Side-chain swaps in an antibody Fv against a YCII-related domain protein

The target was a YCII-related domain-containing protein from Acidobacteriota.

Target sequence: MLKADGLSWYAARNYIFAPKKPLVMSGYIFGILVRGPKWTPEETVETKKIQEGHMANINRLAQAGKLVLAGPFENGGARRGVFIFKVATLAEAQALTDTDPAVIAGRLRIELHRWSVPEGMLK

Starting Fv, with heavy (H:) and light (L:) chains each numbered sequentially: VH: QVQLVESGGGLVQPGGSLRLSCAASGLTLSKNYMNWVRQAPGKGLEWVSVIRLAGLTNYADSVKGRFTISRHNSKNTLYLEMNSLRPEDTAVYYCARLGLLSAAGMDVWGQGTTVTVSS VL: DIQLTQSPSSLSASVGDRVTITCQASQDDDGELNWYQQKPGKAPKLLIYDASKLHTGVPSRFSASGSGTDFTFTISSLQPEDIATYYCQHIKFSYDKRATFGGGTKVEIK

Folding the sequences together gives this model.
Amino acid sequence: MLKADGLSWYAARNYIFAPKKPLVMSGYIFGILVRGPKWTPEETVETKKIQEGHMANINRLAQAGKLVLAGPFENGGARRGVFIFKVATLAEAQALTDTDPAVIAGRLRIELHRWSVPEGMLK
Amino acid sequence: QVQLVESGGGLVQPGGSLRLSCAASGLTLSKNYMNWVRQAPGKGLEWVSVIRLAGLTNYADSVKGRFTISRHNSKNTLYLEMNSLRPEDTAVYYCARLGLLSAAGMDVWGQGTTVTVSS
Amino acid sequence: DIQLTQSPSSLSASVGDRVTITCQASQDDDGELNWYQQKPGKAPKLLIYDASKLHTGVPSRFSASGSGTDFTFTISSLQPEDIATYYCQHIKFSYDKRATFGGGTKVEIK
């Protein structure tokens, strides 16, 4: 749900914008990063290596134009962060997440959803 | 040309075991999602299992714990190891590739191998 | 846990007729809804992926639409070579990846 600041609402409710012309939507794949079944709290040589690979994979996908936003949640808990992909299908997005060393190691899982926002909002 | 060829089907008693193979040519198994799908006589299609790019696996509830999907990368061969077989596992078993970029469905199929579980 | 109900289970139509098959999902899960054709004794062939996208080489008389729980597959002008059973399929793209097929619709020529 977008924050209320005058332009932030997309509702199936196009009523909020009262637009002079039809609202154009851009499609993305939204990924929620969640602790995986092999996540551990201890920082070890192995977990640091996995984390380095995770960050390298994020950079690689961003440079390829596939991952357009990525960021951690600031607070602890089972939900770790968000990925936003600009790809055509859930299948492509899942293939990209499967290349992440943290996903491969079972330290993260990524839950994928189709996500639509007004065109231009993400820039 | 892309081709998938299943083998290893046969007649087996309930409680028995069988290993199916799927030889691939024209594609690299480790760069594709590979699936097993089965079809009991006179019935519809039923998804069985998938092996994903880095070896992550998923199973239908009906086979979980009894079946194991795997692959051998240098042989470019997909396997389905079936244990504790039941009469309801009787079916034609297909291997199928899930398309990732230019198509998202199962766009390449083998011709199937038949498994019969009967006393 | 998604279930797919196809309707009808079978139909007969004449060459040139418009044929419509529906697929109803038990819940609105994010995923991909695909359509396959299977002729007797043959492996299935992908026709439509992701609700409405035509697979390469598939004739334009095949089309599909839908979202949420209600999906429709259409053959605009039935041809003799279209005699087959048609299946919808849902693929869930989550950590616990799953695929589910509908029960199938057998299409025959009168």

Every structure and every effect on binding described here came from computational prediction, not from measurement.

Trial 1 applied H:Y33R/L:G31R/L:E32G/L:Y95E to the starting design, the initial template. H:Tyr33 hydrogen-bonded to target Asp98 and the backbone of Gln94 and Ala95. L:Gly31 bonded through its backbone to target Arg114, which L:Glu32 only grazed, and L:Tyr95 lay against target Arg109. Predicted affinity decreased sharply, and no reliable pose emerged. Lost tyrosine contacts and a new positive charge near Arg114 were both plausible causes.

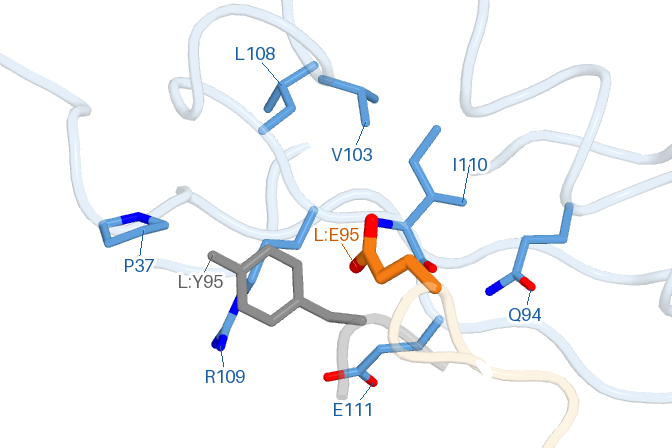
L:Y95E near target Arg109, overlaid on the template's pose, with the old side chain gray, the new one orange and target residues blue. Each close-up shows one of several predicted models, with close polar atoms joined by dashes; only those that persist from model to model count as bonds in the text.

Trial 2, H:Y33K/H:L100F/L:D30Y/L:Y95N, replaced the same tyrosines, along with H:Leu100, which touched target Ala95, and L:Asp30, which hydrogen-bonded to target His113 and the Arg114 backbone. Predicted binding was greatly reduced, again without a dependable pose. Lysine and asparagine probably could not stand in for broad aromatic rings, though no swap was isolated.

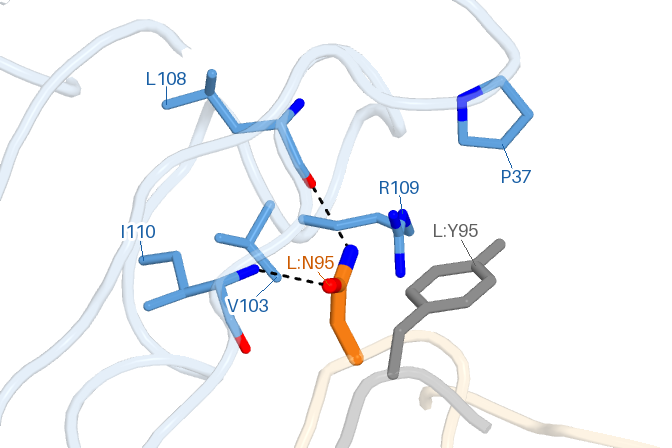
L:Y95N beside target Pro37 and Arg109.

Trial 3 was H:R52F/L:S94G. H:Arg52, in CDR-H2, formed a salt bridge with target Asp98, and the L:Ser94 backbone bonded to target Gln94. Predicted affinity fell steeply, and the complex could not be placed with confidence. Phenylalanine cannot pair with a carboxylate, and glycine may have loosened CDR-L3.

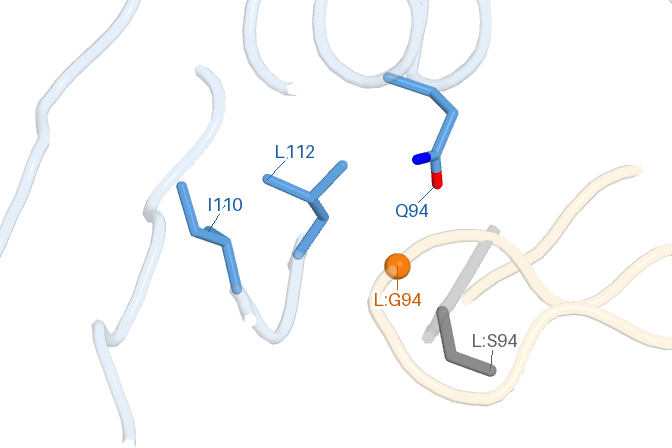
L:S94G near target Gln94, Ile110 and Leu112.

Trial 4, H:R52L/H:A104V, changed that arginine and an alanine that brushed target Ala91. The result was a large decrease in predicted affinity and no trustworthy pose. The missing salt bridge, shared with trial 3, was the likelier cause.

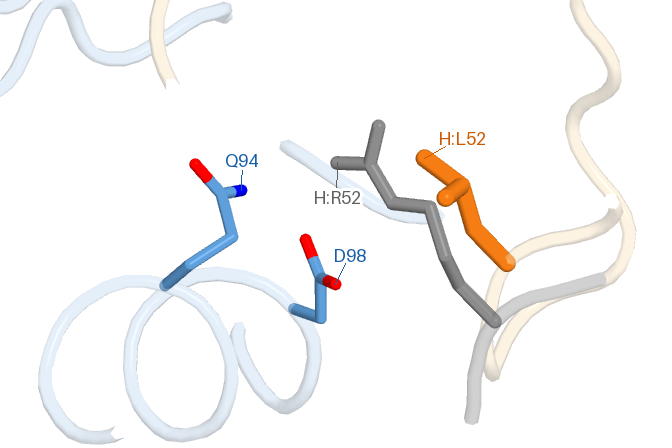
H:R52L facing target Gln94 and Asp98.

Trial 5 introduced H:A54G/H:L100I. H:Ala54 rested on target Ile104, and H:Leu100, in CDR-H3, on target Ala95. Predicted binding improved, and this became the template. H:Gly54 only skimmed the target, while H:Ile100 reached target Glu92 as well as Ala95. Isoleucine's branching may have fitted the helix better, or glycine may have eased CDR-H2.

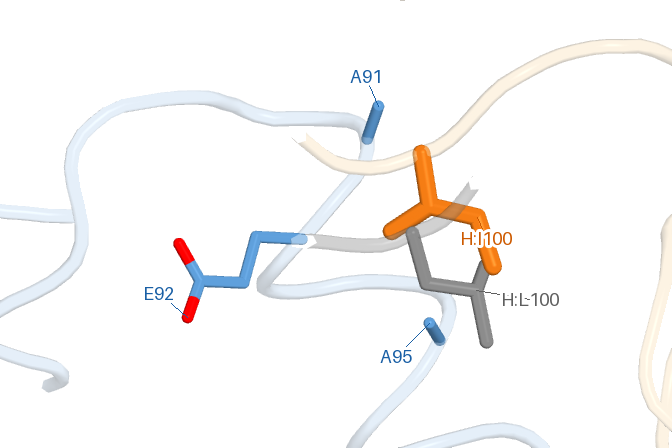
H:L100I against target Ala91, Glu92 and Ala95.

In trial 6, H:R52Y/L:Y95F altered the partner of target Asp98 and the tyrosine now lying on target Pro37 and Arg109. Predicted affinity dropped heavily, leaving no credible pose. The light-chain swap removed only a hydroxyl, so the lost charge pair seemed more important.

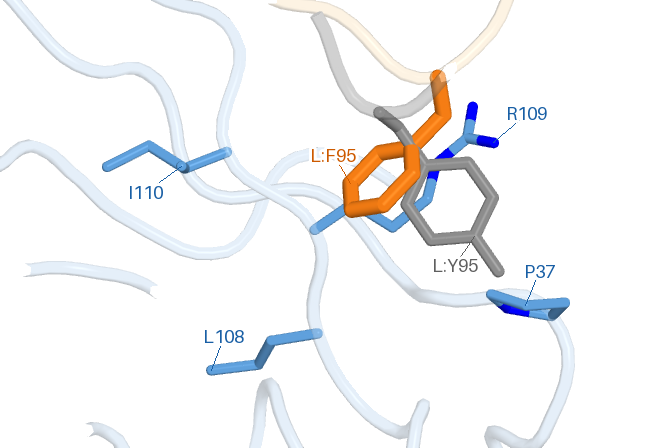
L:Y95F near target Pro37 and Arg109.

Trial 7 was L:E32V/L:R98V. L:Glu32 grazed target Thr89, Ala91 and Arg114, while L:Arg98 had no stable contact. Predicted binding was much reduced. L:Val32 still brushed Arg114, but CDR-L3 lost its contacts with target Leu90 and Pro37 and the L:Ser94 bond to Gln94. This suggested an indirect effect on how the light-chain loops sat.

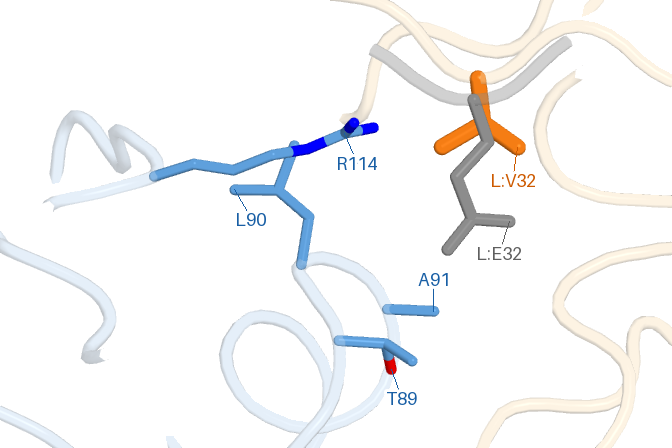
L:E32V near target Thr89, Ala91 and Arg114.

Trial 8 combined H:Y33A/L:D50G/L:Y95F/L:K97L. Besides the two tyrosines, it replaced L:Asp50, salt-bridged to target Arg114, and L:Lys97, hydrogen-bonded to target Gln94. Predicted affinity decreased greatly. H:Ala33 and L:Gly50 made no lasting contact, L:Leu97 hardly reached Gln94, and L:Phe95 shifted toward target Val34 and Glu111. New salt bridges from L:Glu32 to Arg114 and L:Asp96 to Arg109 apparently could not offset the lost polar anchors.

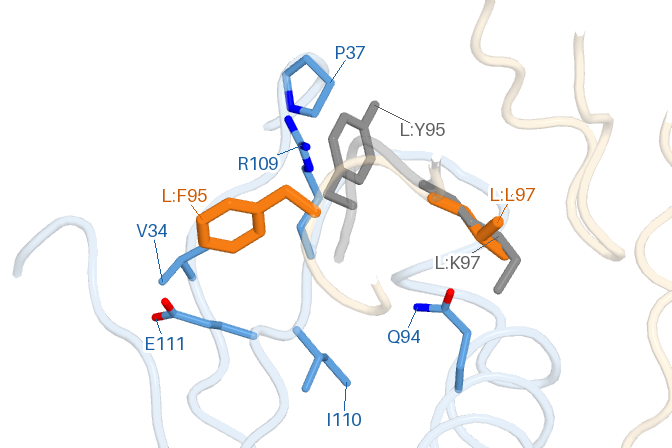
L:Y95F/L:K97L with target Val34, Gln94, Arg109 and Glu111.

Trial 9 made H:L101K/L:D30E. H:Leu101 lay on target Glu92, and L:Asp30, in CDR-L1, engaged the backbone and side chain of target Arg114. Predicted affinity increased, and both swaps entered the template. L:Glu30 kept the backbone bond and traded the salt bridge for packing and hydrogen bonding with target His113, perhaps through its longer reach. H:Lys101 still touched Glu92 but approached the like-charged target Lys66, so its contribution was unclear.

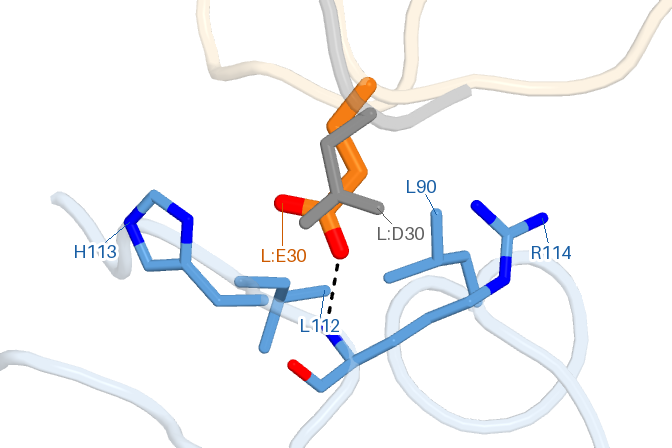
L:D30E beside target His113 and Arg114.

Trial 10, H:A104G/L:D29V, changed residues with no persistent target contact. Predicted binding was strongly reduced. H:Gly104 merely brushed target Ala91 and L:Val29 stayed clear, but neighboring L:Glu30 lost its hold on His113 and Arg114. The valine may have reshaped CDR-L1.

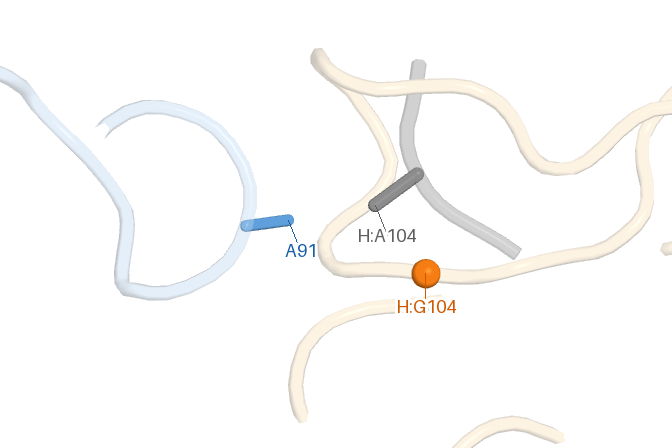
H:A104G near target Ala91, with the template overlaid on the variant's pose.

Trial 11 was L:E30Y/L:K97Q, replacing the hydrogen-bond partners of target His113 and Arg114 and of target Gln94, respectively. A large fall in predicted affinity followed. L:Tyr30 packed against His113 without either bond, and L:Gln97 scarcely met Gln94. Packing alone seemed a poor substitute for a carboxylate on this strand.

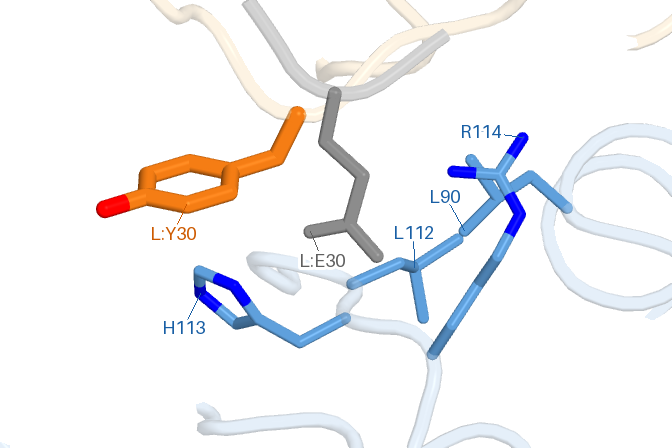
L:E30Y beside target His113 and Arg114.

Trial 12, L:H55Y/L:K97M, changed a histidine with no regular target contact and the lysine bonded to target Gln94. Predicted binding was essentially unchanged, and the template was kept. Neither new residue engaged the target, and H:Tyr33 lost its bond to the Gln94 backbone. The lysine's bond thus looked dispensable, pointing to L:E30Y as the costlier swap in trial 11.

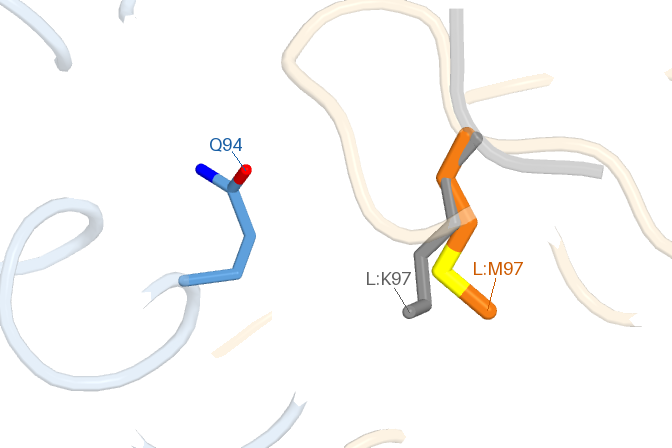
L:K97M near target Gln94.

Trial 13 restored starting residues with H:G54A/L:E30D. H:Gly54 skimmed target Asp98 and Ile104, and L:Glu30 held target His113 and Arg114. Predicted affinity decreased. H:Ala54 packed on Ile104 again, and L:Asp30 regained the Arg114 salt bridge but lost the His113 hydrogen bond. At least one of glycine and glutamate therefore seemed useful, though the trial could not say which.

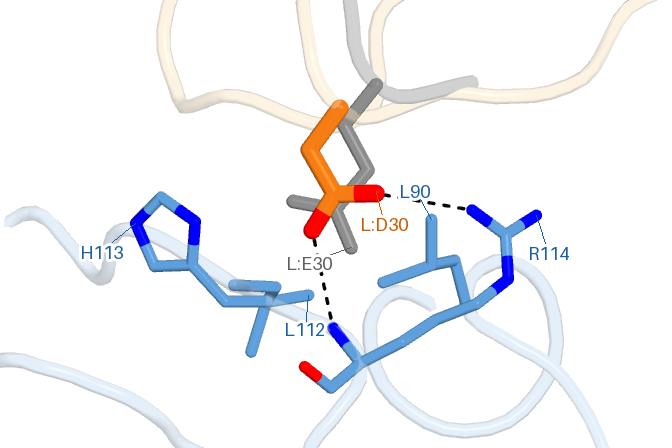
L:E30D beside target His113 and Arg114.

Trial 14 placed L:S94Y/L:Y95R in CDR-L3, where the serine backbone bonded to target Gln94 and the tyrosine covered target Pro37 and Arg109. Predicted binding was markedly reduced. Both new residues met target Glu111, the arginine through a salt bridge, while the Gln94 bond and Pro37 contact disappeared. The new charge pair probably did not repay the loss of the loop's original fit.

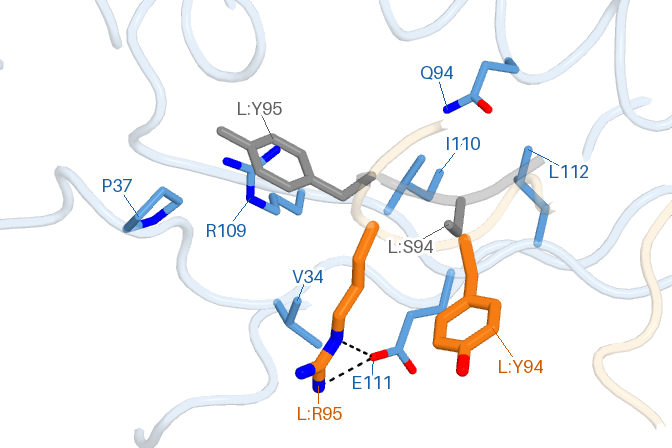
L:S94Y/L:Y95R with target Pro37, Gln94, Arg109 and Glu111.

Trial 15 combined H:K101G/H:A104G/L:K97M/L:R98V. H:Lys101 lay on target Glu92 near Lys66, L:Lys97 bonded to target Gln94, and the other two had no consistent contact. Predicted affinity increased, making this the template. The new residues made little or no contact, but H:Leu53 gained target Thr99, H:Ile100 gained Ala91 and L:Tyr95 gained Gly106. Less bulk and relief of repulsion from Lys66 may have allowed closer seating, though no single swap could be credited. The result also shifted suspicion in trials 7 and 10 toward L:E32V and L:D29V.

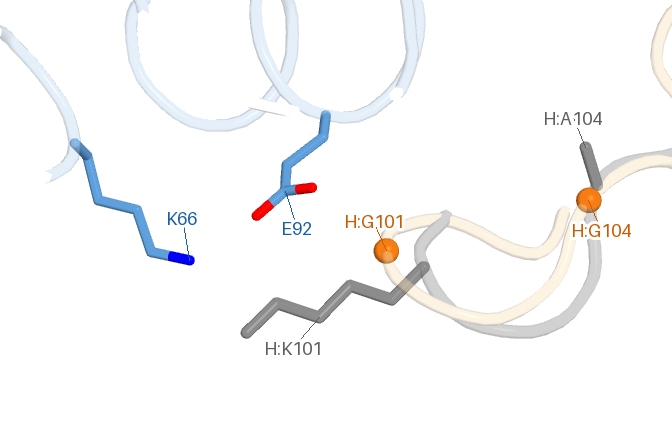
H:K101G/H:A104G with target Lys66 and Glu92.

Trial 16 was H:R52Y/H:L53H/H:G101Q/L:Y95F. The old residues respectively paired with target Asp98, covered Ala95 and Thr99, grazed Thr89 and Glu92, and lay on Pro37, Gly106 and Arg109. Predicted affinity fell substantially, with no convincing pose. Losing H:Arg52 was again the likeliest explanation.

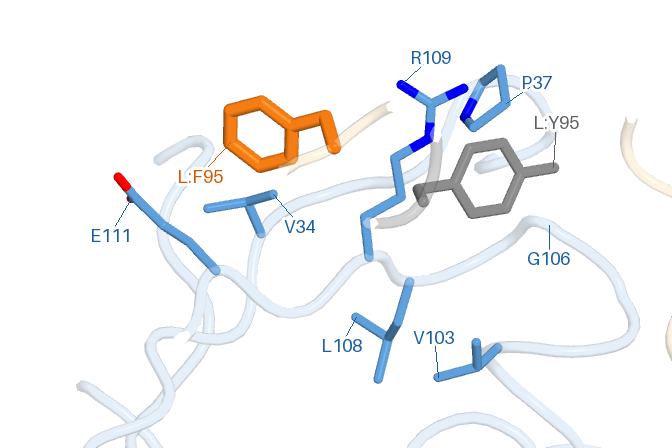
L:Y95F near target Pro37, Gly106 and Arg109.

Trial 17, H:R52K/H:L56M/L:S94L/L:Y95L, replaced that arginine, a leucine touching target Ile104, and the CDR-L3 serine and tyrosine. Predicted binding was greatly reduced, and the pose was uncertain. Lysine kept the charge but may have lacked arginine's reach and hydrogen-bond geometry, although the other swaps could equally have been responsible.

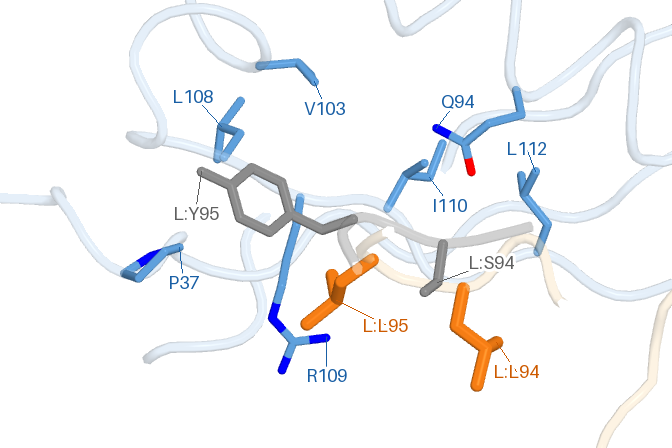
L:S94L/L:Y95L near target Pro37, Gln94 and Arg109, overlaid on the template's pose.

The best design came from trial 15 and carried H:A54G/H:L100I/H:L101G/H:A104G/L:D30E/L:K97M/L:R98V. Its predicted binding was much improved over the start, with a confidently modelled interface.

Final sequence: VH: QVQLVESGGGLVQPGGSLRLSCAASGLTLSKNYMNWVRQAPGKGLEWVSVIRLGGLTNYADSVKGRFTISRHNSKNTLYLEMNSLRPEDTAVYYCARLGIGSAGGMDVWGQGTTVTVSS VL: DIQLTQSPSSLSASVGDRVTITCQASQDDEGELNWYQQKPGKAPKLLIYDASKLHTGVPSRFSASGSGTDFTFTISSLQPEDIATYYCQHIKFSYDMVATFGGGTKVEIK

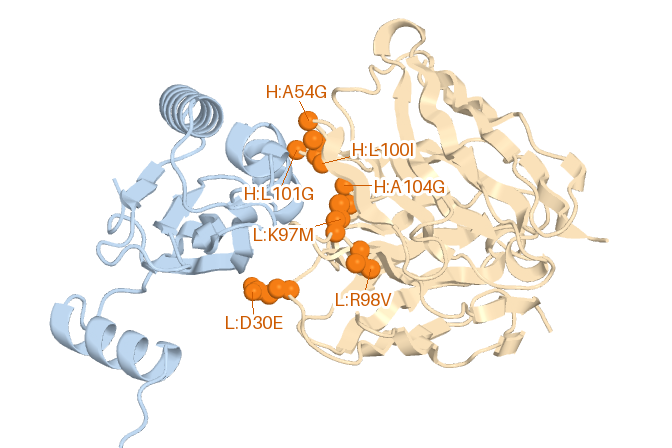
The final complex, with the target pale blue, the binder pale orange and side chains that differ from the start as orange spheres.

The predictions favored a binder that held both the target's helical face and its His113–Arg114 strand. On the helical side, target Asp98 was paired with H:Arg52 and hydrogen-bonded by H:Tyr33, while aliphatic H:Leu53, H:Leu56 and H:Ile100 and aromatic L:Phe93 covered the surface from Leu90 to Ile104. On the strand, the favored arrangement had L:Glu30 reaching His113, with L:Gly31 and acidic L:Asp50 meeting Arg114. In CDR-L3, it kept a small L:Ser94 by target Gln94 and L:Tyr95 across Pro37 and Arg109. Glycine was accommodated at H:54, H:101 and H:104, and L:97 needed no charge.

Although swaps were always tested in combination, the predictions argued against replacing H:Arg52, H:Tyr33 or L:Tyr95, putting tyrosine at L:30, or placing valine at L:29 or L:32, where even residues with little direct contact seemed to support the loops that held the target.